An aspartate on a strand of the target, a SET domain-containing protein-lysine N-methyltransferase from Blastopirellula, lay where all three CDRs of the starting nanobody met.

Target sequence: MGGAKSIYVTQEATILNDLFQIAETPYGKGLFATRDFTKYHLIAEVLGDVIDDEDYSSSYCIDLGGTFSLEPGEPFRYLNHSCEPNCCLVYDEEDDVEPPARIWVETIRYIEAGDQLTIDYAWPANAAIPCGCGARNCRGWIVDRAEIKLLKPSQLAASKDFTKSTAAPVLPA

Starting nanobody: QLQLVESGGGLVQAGGSMRLSCAASRNISDYHVGWHRQAPGKQRELVAKIRGSGTWYADSVKGRFTISRDNTKNTVYLQMNSLKVEDTAVYYCAARGLLSPTGYWGQGTQVTVSS

In silico complex, binder last:
Amino acid sequence: MGGAKSIYVTQEATILNDLFQIAETPYGKGLFATRDFTKYHLIAEVLGDVIDDEDYSSSYCIDLGGTFSLEPGEPFRYLNHSCEPNCCLVYDEEDDVEPPARIWVETIRYIEAGDQLTIDYAWPANAAIPCGCGARNCRGWIVDRAEIKLLKPSQLAASKDFTKSTAAPVLPA
Amino acid sequence: QLQLVESGGGLVQAGGSMRLSCAASRNISDYHVGWHRQAPGKQRELVAKIRGSGTWYADSVKGRFTISRDNTKNTVYLQMNSLKVEDTAVYYCAARGLLSPTGYWGQGTQVTVSS
């Protein structure tokens, strides 16, 4: 029973640590469920550093509206890309809500204990990188599905060196 | 590539009104779409932003500018009222996905407010 190793900083953080395990894979760190989740379950809010800088950018950042970005902390900092994801990010779009928005993780299919939680990053073609998510219908790239045919020949030539990868890219820690 | 084309700029007298349009080459309902402006010798600044029905405005334009969208035309608008000489700038439309490390930019449209 190796017990959940909760970091007890808040009640919400403790609960999240019991639901997930951050684990190494041959291809980097990922976030894994410790229990089953039903489809369309709103799991939790993505917490982290809220940065007020309209020009802020990172491989992790999430646009919160206005001039705000979120640099995610644990555990959702380790949400990896899949071309066949089981989760998505949602935020409050009500008319009265002023930025910064709050961002939540929601399941979009059934998740078994032990499954890796993944989302579709949907990056533009000019930022696309090779994808090793291993999904049956993998696009070969971390890229918006609508932009696959916009990949430049130089990007496609580079992808031949990465087509043997079987794991999703892991964003730097 | 997603293409964004701004239109509607030109010359207007102070106190006047003008509407800018940003037409996208495909659906952008899942993008944050913003209007930025850059006056000569100044840094570019974000003035308004929209996703879904949520809007945001810089303090310098709040109450005078309104951002909106027409989902049937893949177009985002900036209605600019009570224009001031200080509003003179090239206005750029930009669209960025929630997680994207980069975004798409139009080529800009000049707005000139004369006194």

All structures and outcomes were computed, so statements about binding describe predicted interface quality and lack experimental support. The aspartate was D63, with residues numbered sequentially along each chain and not by an antibody scheme. Each variant made one change to the binder and was compared with the reference, the best design up to that point.

## Variant 1: Y104->F

Y104 in CDR3 rested against target P124 and hydrogen-bonded to target E147. With Y104->F, the design underperformed in silico. No reliable pose was obtained, so loss of the hydroxyl's bond was only a plausible explanation.

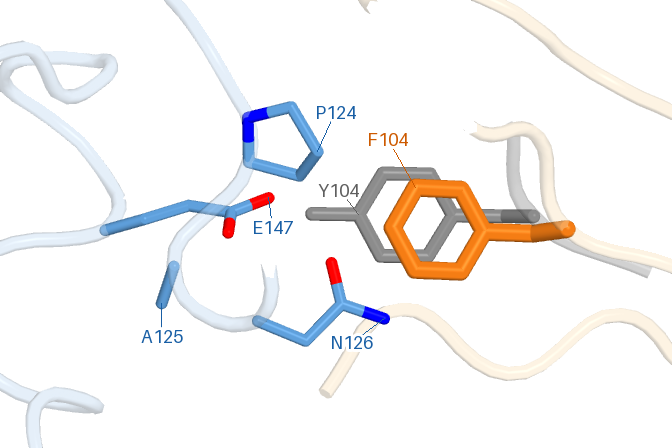
Y104->F near target P124, N126 and E147, with the old side chain gray, the new one orange and target residues blue. These views use one predicted model apiece and draw its polar contacts as dashes; a bond that most other predictions lack is treated as absent in the text.

## Variant 2: G54->R

G54->R replaced a CDR2 glycine that only grazed target E93. The calculation favored this variant, and it became the reference. The arginine hydrogen-bonded to the backbone of target D92 and E94, probably because a long, positive side chain suited this acidic loop. Elsewhere, binder H32 lost its hydrogen bond to target D63, and binder S53 its bond to target E93.

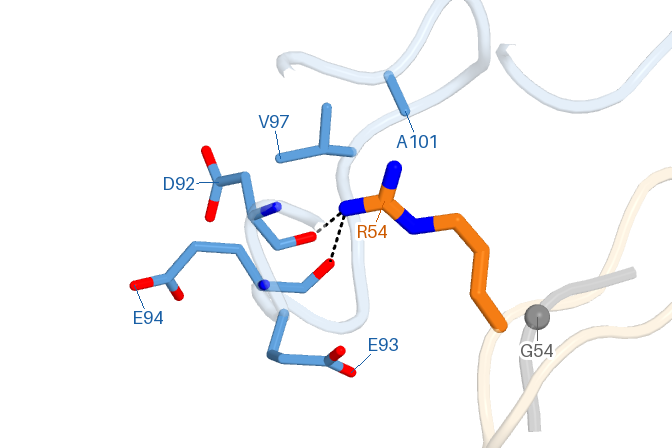
G54->R beside target D92, E93 and E94.

## Variant 3: L99->Y

L99->Y enlarged a CDR3 leucine nestled among target I62, L89 and Y121. The result was a poorer predicted binder. It could not be placed with confidence, and tyrosine may have been too bulky or polar for this hydrophobic patch.

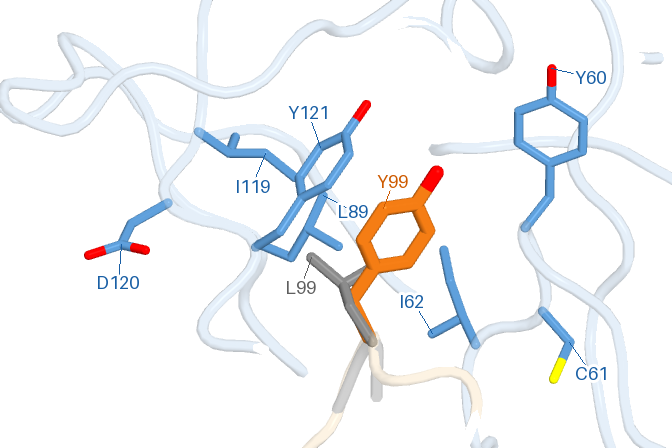
L99->Y among target I62, L89 and Y121.

## Variant 4: P101->V

P101 in CDR3 lay against target W123 and A127, with its backbone bonded to target S57. P101->V was strongly disfavored by the calculation. No dependable pose emerged, possibly because the proline ring had held the loop in shape.

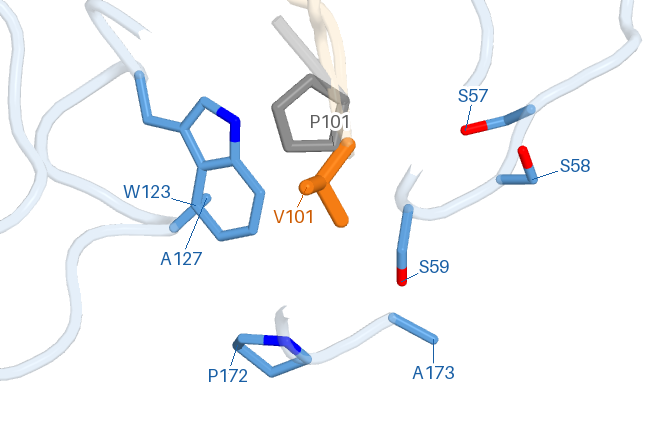
P101->V near target S57, W123 and A127.

## Variant 5: S53->A

S53->A removed the hydroxyl of a CDR2 serine that hydrogen-bonded to target D95. Predicted binding was essentially unchanged, and the reference kept serine. Alanine still touched D95, suggesting that the hydrogen bond contributed little.

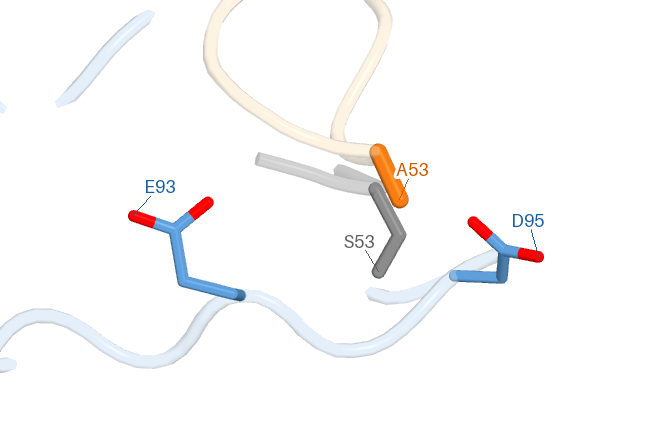
S53->A beside target E93 and D95.

## Variant 6: H32->F

H32 in CDR1 contacted target D63 and Y91 and hydrogen-bonded to the latter. H32->F performed about as well as the reference in silico and was not adopted. Phenylalanine lay against target D63, G65 and Y91, so added packing may have offset the lost bond.

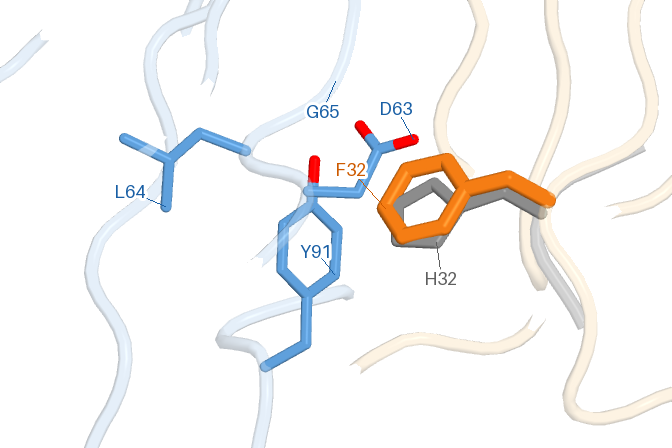
H32->F near target D63, G65 and Y91.

## Variant 7: R26->Y

R26->Y replaced a CDR1 arginine that formed salt bridges with target D144 and E147 and touched target A146. This variant was expected to be a weaker binder. Tyrosine hydrogen-bonded to E147 and reached target L150, which apparently did not make up for the lost charge pairing.

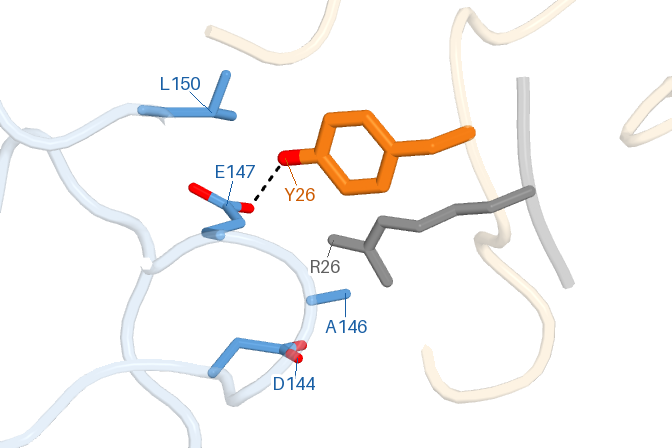
R26->Y near target D144, E147 and L150.

## Variant 8: H32->K

H32->K put a flexible, charged chain in place of the CDR1 ring that met target D63 and Y91. It underperformed by a wide margin in silico. The pose was uncertain, but given the tolerance for phenylalanine, a flat ring probably mattered more here than a positive charge near D63.

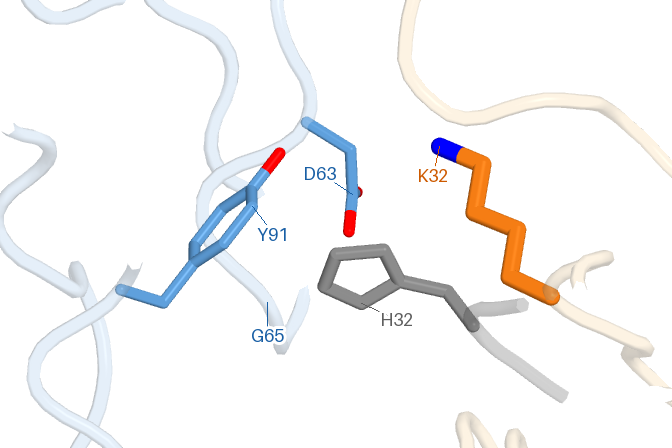
H32->K near target D63, G65 and Y91.

## Variant 9: Y104->F

Y104->F was repeated on the reference carrying R54, where the tyrosine contacted target P124 and E147 and hydrogen-bonded to E147. The calculation again disfavored it. Phenylalanine touched target P124 and N126 but no longer engaged E147, pointing to a role for the hydroxyl.

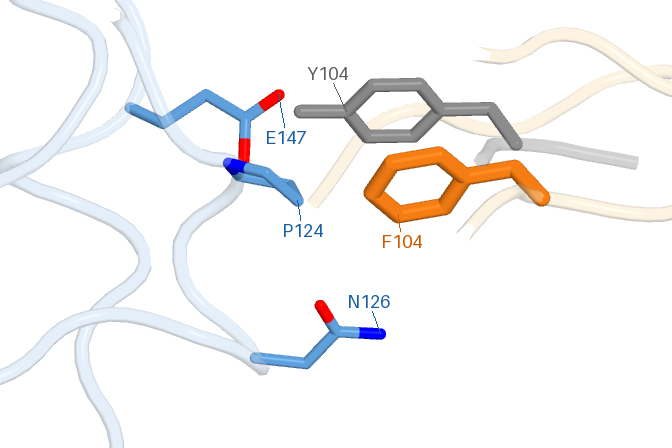
Y104->F beside target P124, N126 and E147.

## Variant 10: Y104->M

Y104->M removed both the ring and the hydroxyl that had met target P124 and E147. This gave a poorer predicted binder. Methionine merely brushed target N126, and binder T102 lost its hydrogen bond to that residue. Like phenylalanine, methionine could not donate a bond to E147, a likely shared shortcoming.

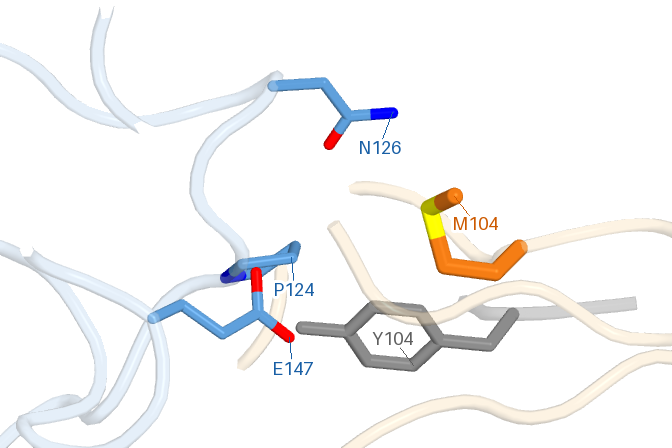
Y104->M beside target P124, N126 and E147.

## Variant 11: R51->M

R51 in CDR2 leaned on target Y91 and formed a salt bridge with target E93. R51->M greatly outperformed the reference in silico and was carried forward alongside R54. Methionine settled against target L64, G65 and Y91, a surface that seemed to prefer a nonpolar chain. Binder R54 gained contact with target Y91 and E93, and binder H32 regained its bond to target D63, although binder L99 lost its packing against target I62 and L89.

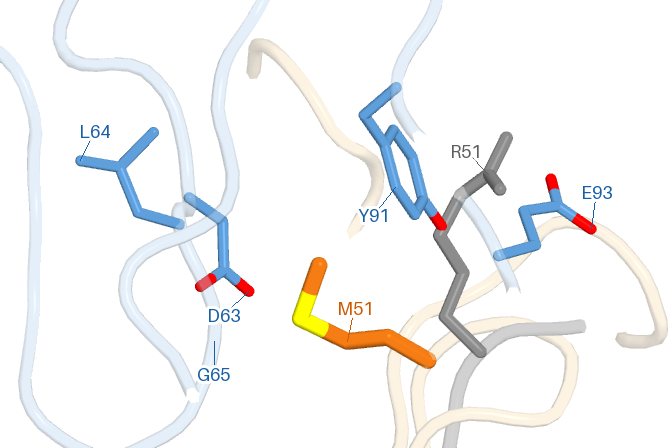
R51->M near target L64, G65, Y91 and E93.

## Variant 12: G97->R

G97->R added a side chain to a CDR3 glycine in marginal contact with target D63. Expected to be a stronger binder, this variant became the reference. Arginine lay along target A122 and formed a salt bridge with target D144, the probable source of the gain. Binder L99 also recovered contact with target L89.

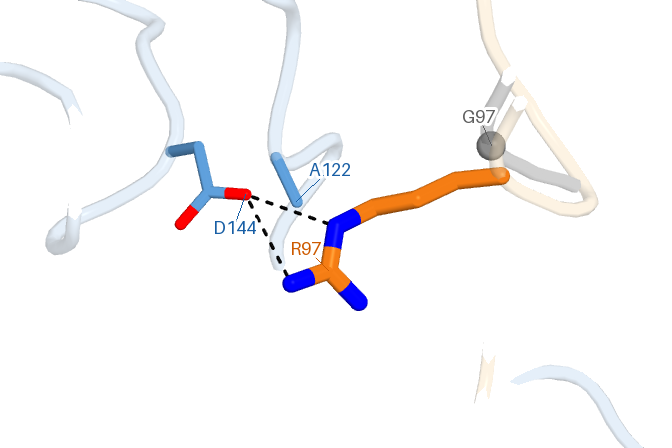
G97->R beside target A122 and D144.

## Variant 13: R96->F

R96 in CDR3 made only glancing contact with target C61 and D63. R96->F underperformed in silico. Phenylalanine found no stable partner, and binder L99 lost contact with target L89, while binder G103 and Y104 gained hydrogen bonds to target N126 and A125, respectively. These mixed shifts did not clearly explain the result.

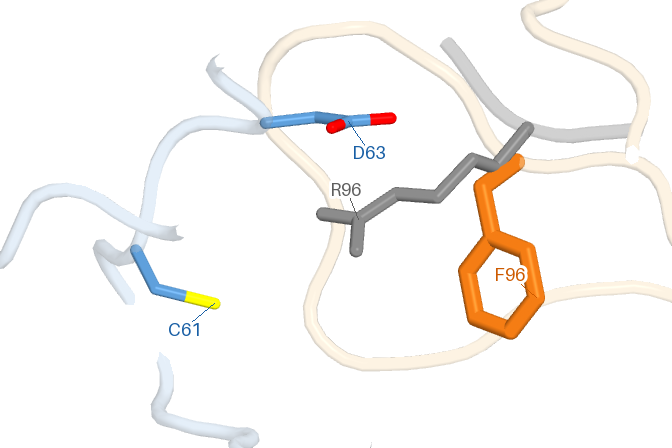
R96->F near target C61 and D63.

## Variant 14: H32->F

H32->F was repeated with binder M51, R54 and R97 present, where the histidine hydrogen-bonded to both target D63 and Y91. This time it was strongly disfavored by the calculation. Phenylalanine kept only packing against D63, and binder L98 lost contact with Y91. The histidine's bond to D63, absent from the reference for variant 6, may explain why the same change now cost so much.

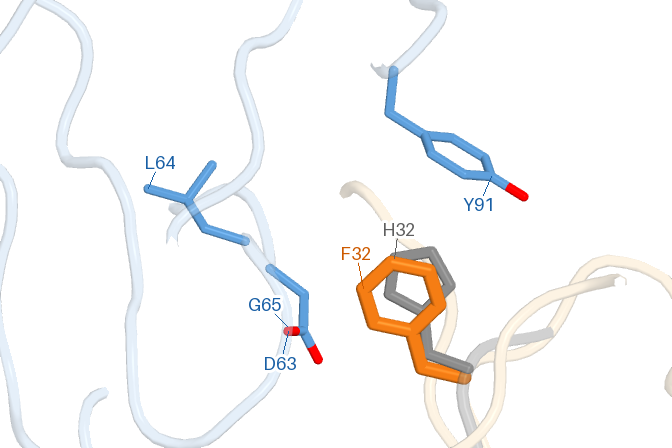
H32->F near target D63, L64, G65 and Y91.

## Variant 15: R97->L

R97->L replaced the CDR3 arginine that touched target A122 and paired with target D144. A weaker binder was predicted. Leucine preserved the A122 contact but not the salt bridge, supporting the inference that charge underlay arginine's advantage over both glycine and leucine.

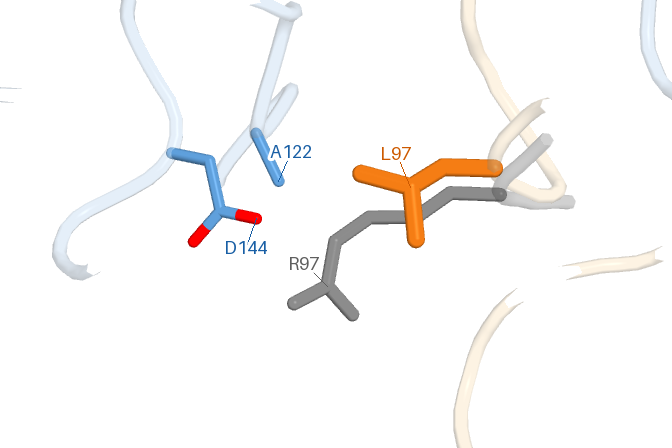
R97->L beside target A122 and D144.

## Variant 16: P101->I

P101->I replaced the CDR3 proline, which now rested on target S59 and W123 with its backbone bonded to target S57. The variant was a far poorer predicted binder. Isoleucine kept those contacts and added target S58 and A127, but binder T102 lost its bond to target N126. As with valine, proline's backbone constraint probably mattered more than hydrophobic bulk.

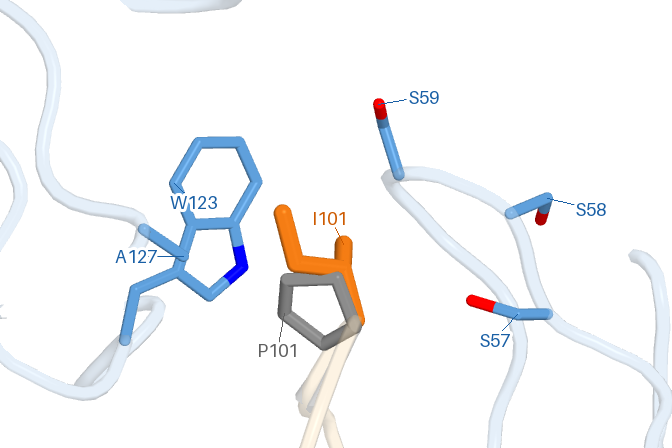
P101->I among target S57, S58, S59, W123 and A127.

## Final design and target preferences

The best design combined G54->R, R51->M and G97->R. It far outperformed the start in silico, with a confidently predicted interface.

Final nanobody: QLQLVESGGGLVQAGGSMRLSCAASRNISDYHVGWHRQAPGKQRELVAKIMGSRTWYADSVKGRFTISRDNTKNTVYLQMNSLKVEDTAVYYCAARRLLSPTGYWGQGTQVTVSS

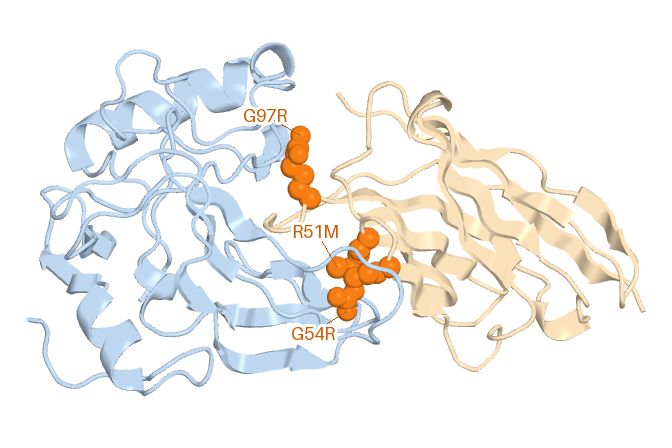
The final complex, with the target pale blue, the binder pale orange and side chains differing from the start as orange spheres.

The predictions favored a nonpolar center with positive charges facing the target's acidic loops. Binder M51 covered target L64, G65 and Y91, while binder L98 and L99 met the patch around target L89. Beside them, binder H32 supplied a ring that hydrogen-bonded to both target D63 and Y91. Arginine was preferred at binder position 54, facing the loop around target D92, and at positions 26 and 97, facing target E147 and D144. CDR3 fared best with proline at 101 and tyrosine at 104. Binder L46, K49, W56, L98 and T102 made contacts but were never varied, and S53 tolerated alanine.

The calculation disfavored removing the charge at binder position 26 or 97, the hydroxyl at 104 or the proline at 101, as well as placing phenylalanine at 96 or tyrosine at 99. Positive charge was not welcome everywhere: lysine at 32 and arginine at 51 fared far worse than histidine and methionine. Phenylalanine at 32, tolerated earlier, was strongly disfavored in the final interface.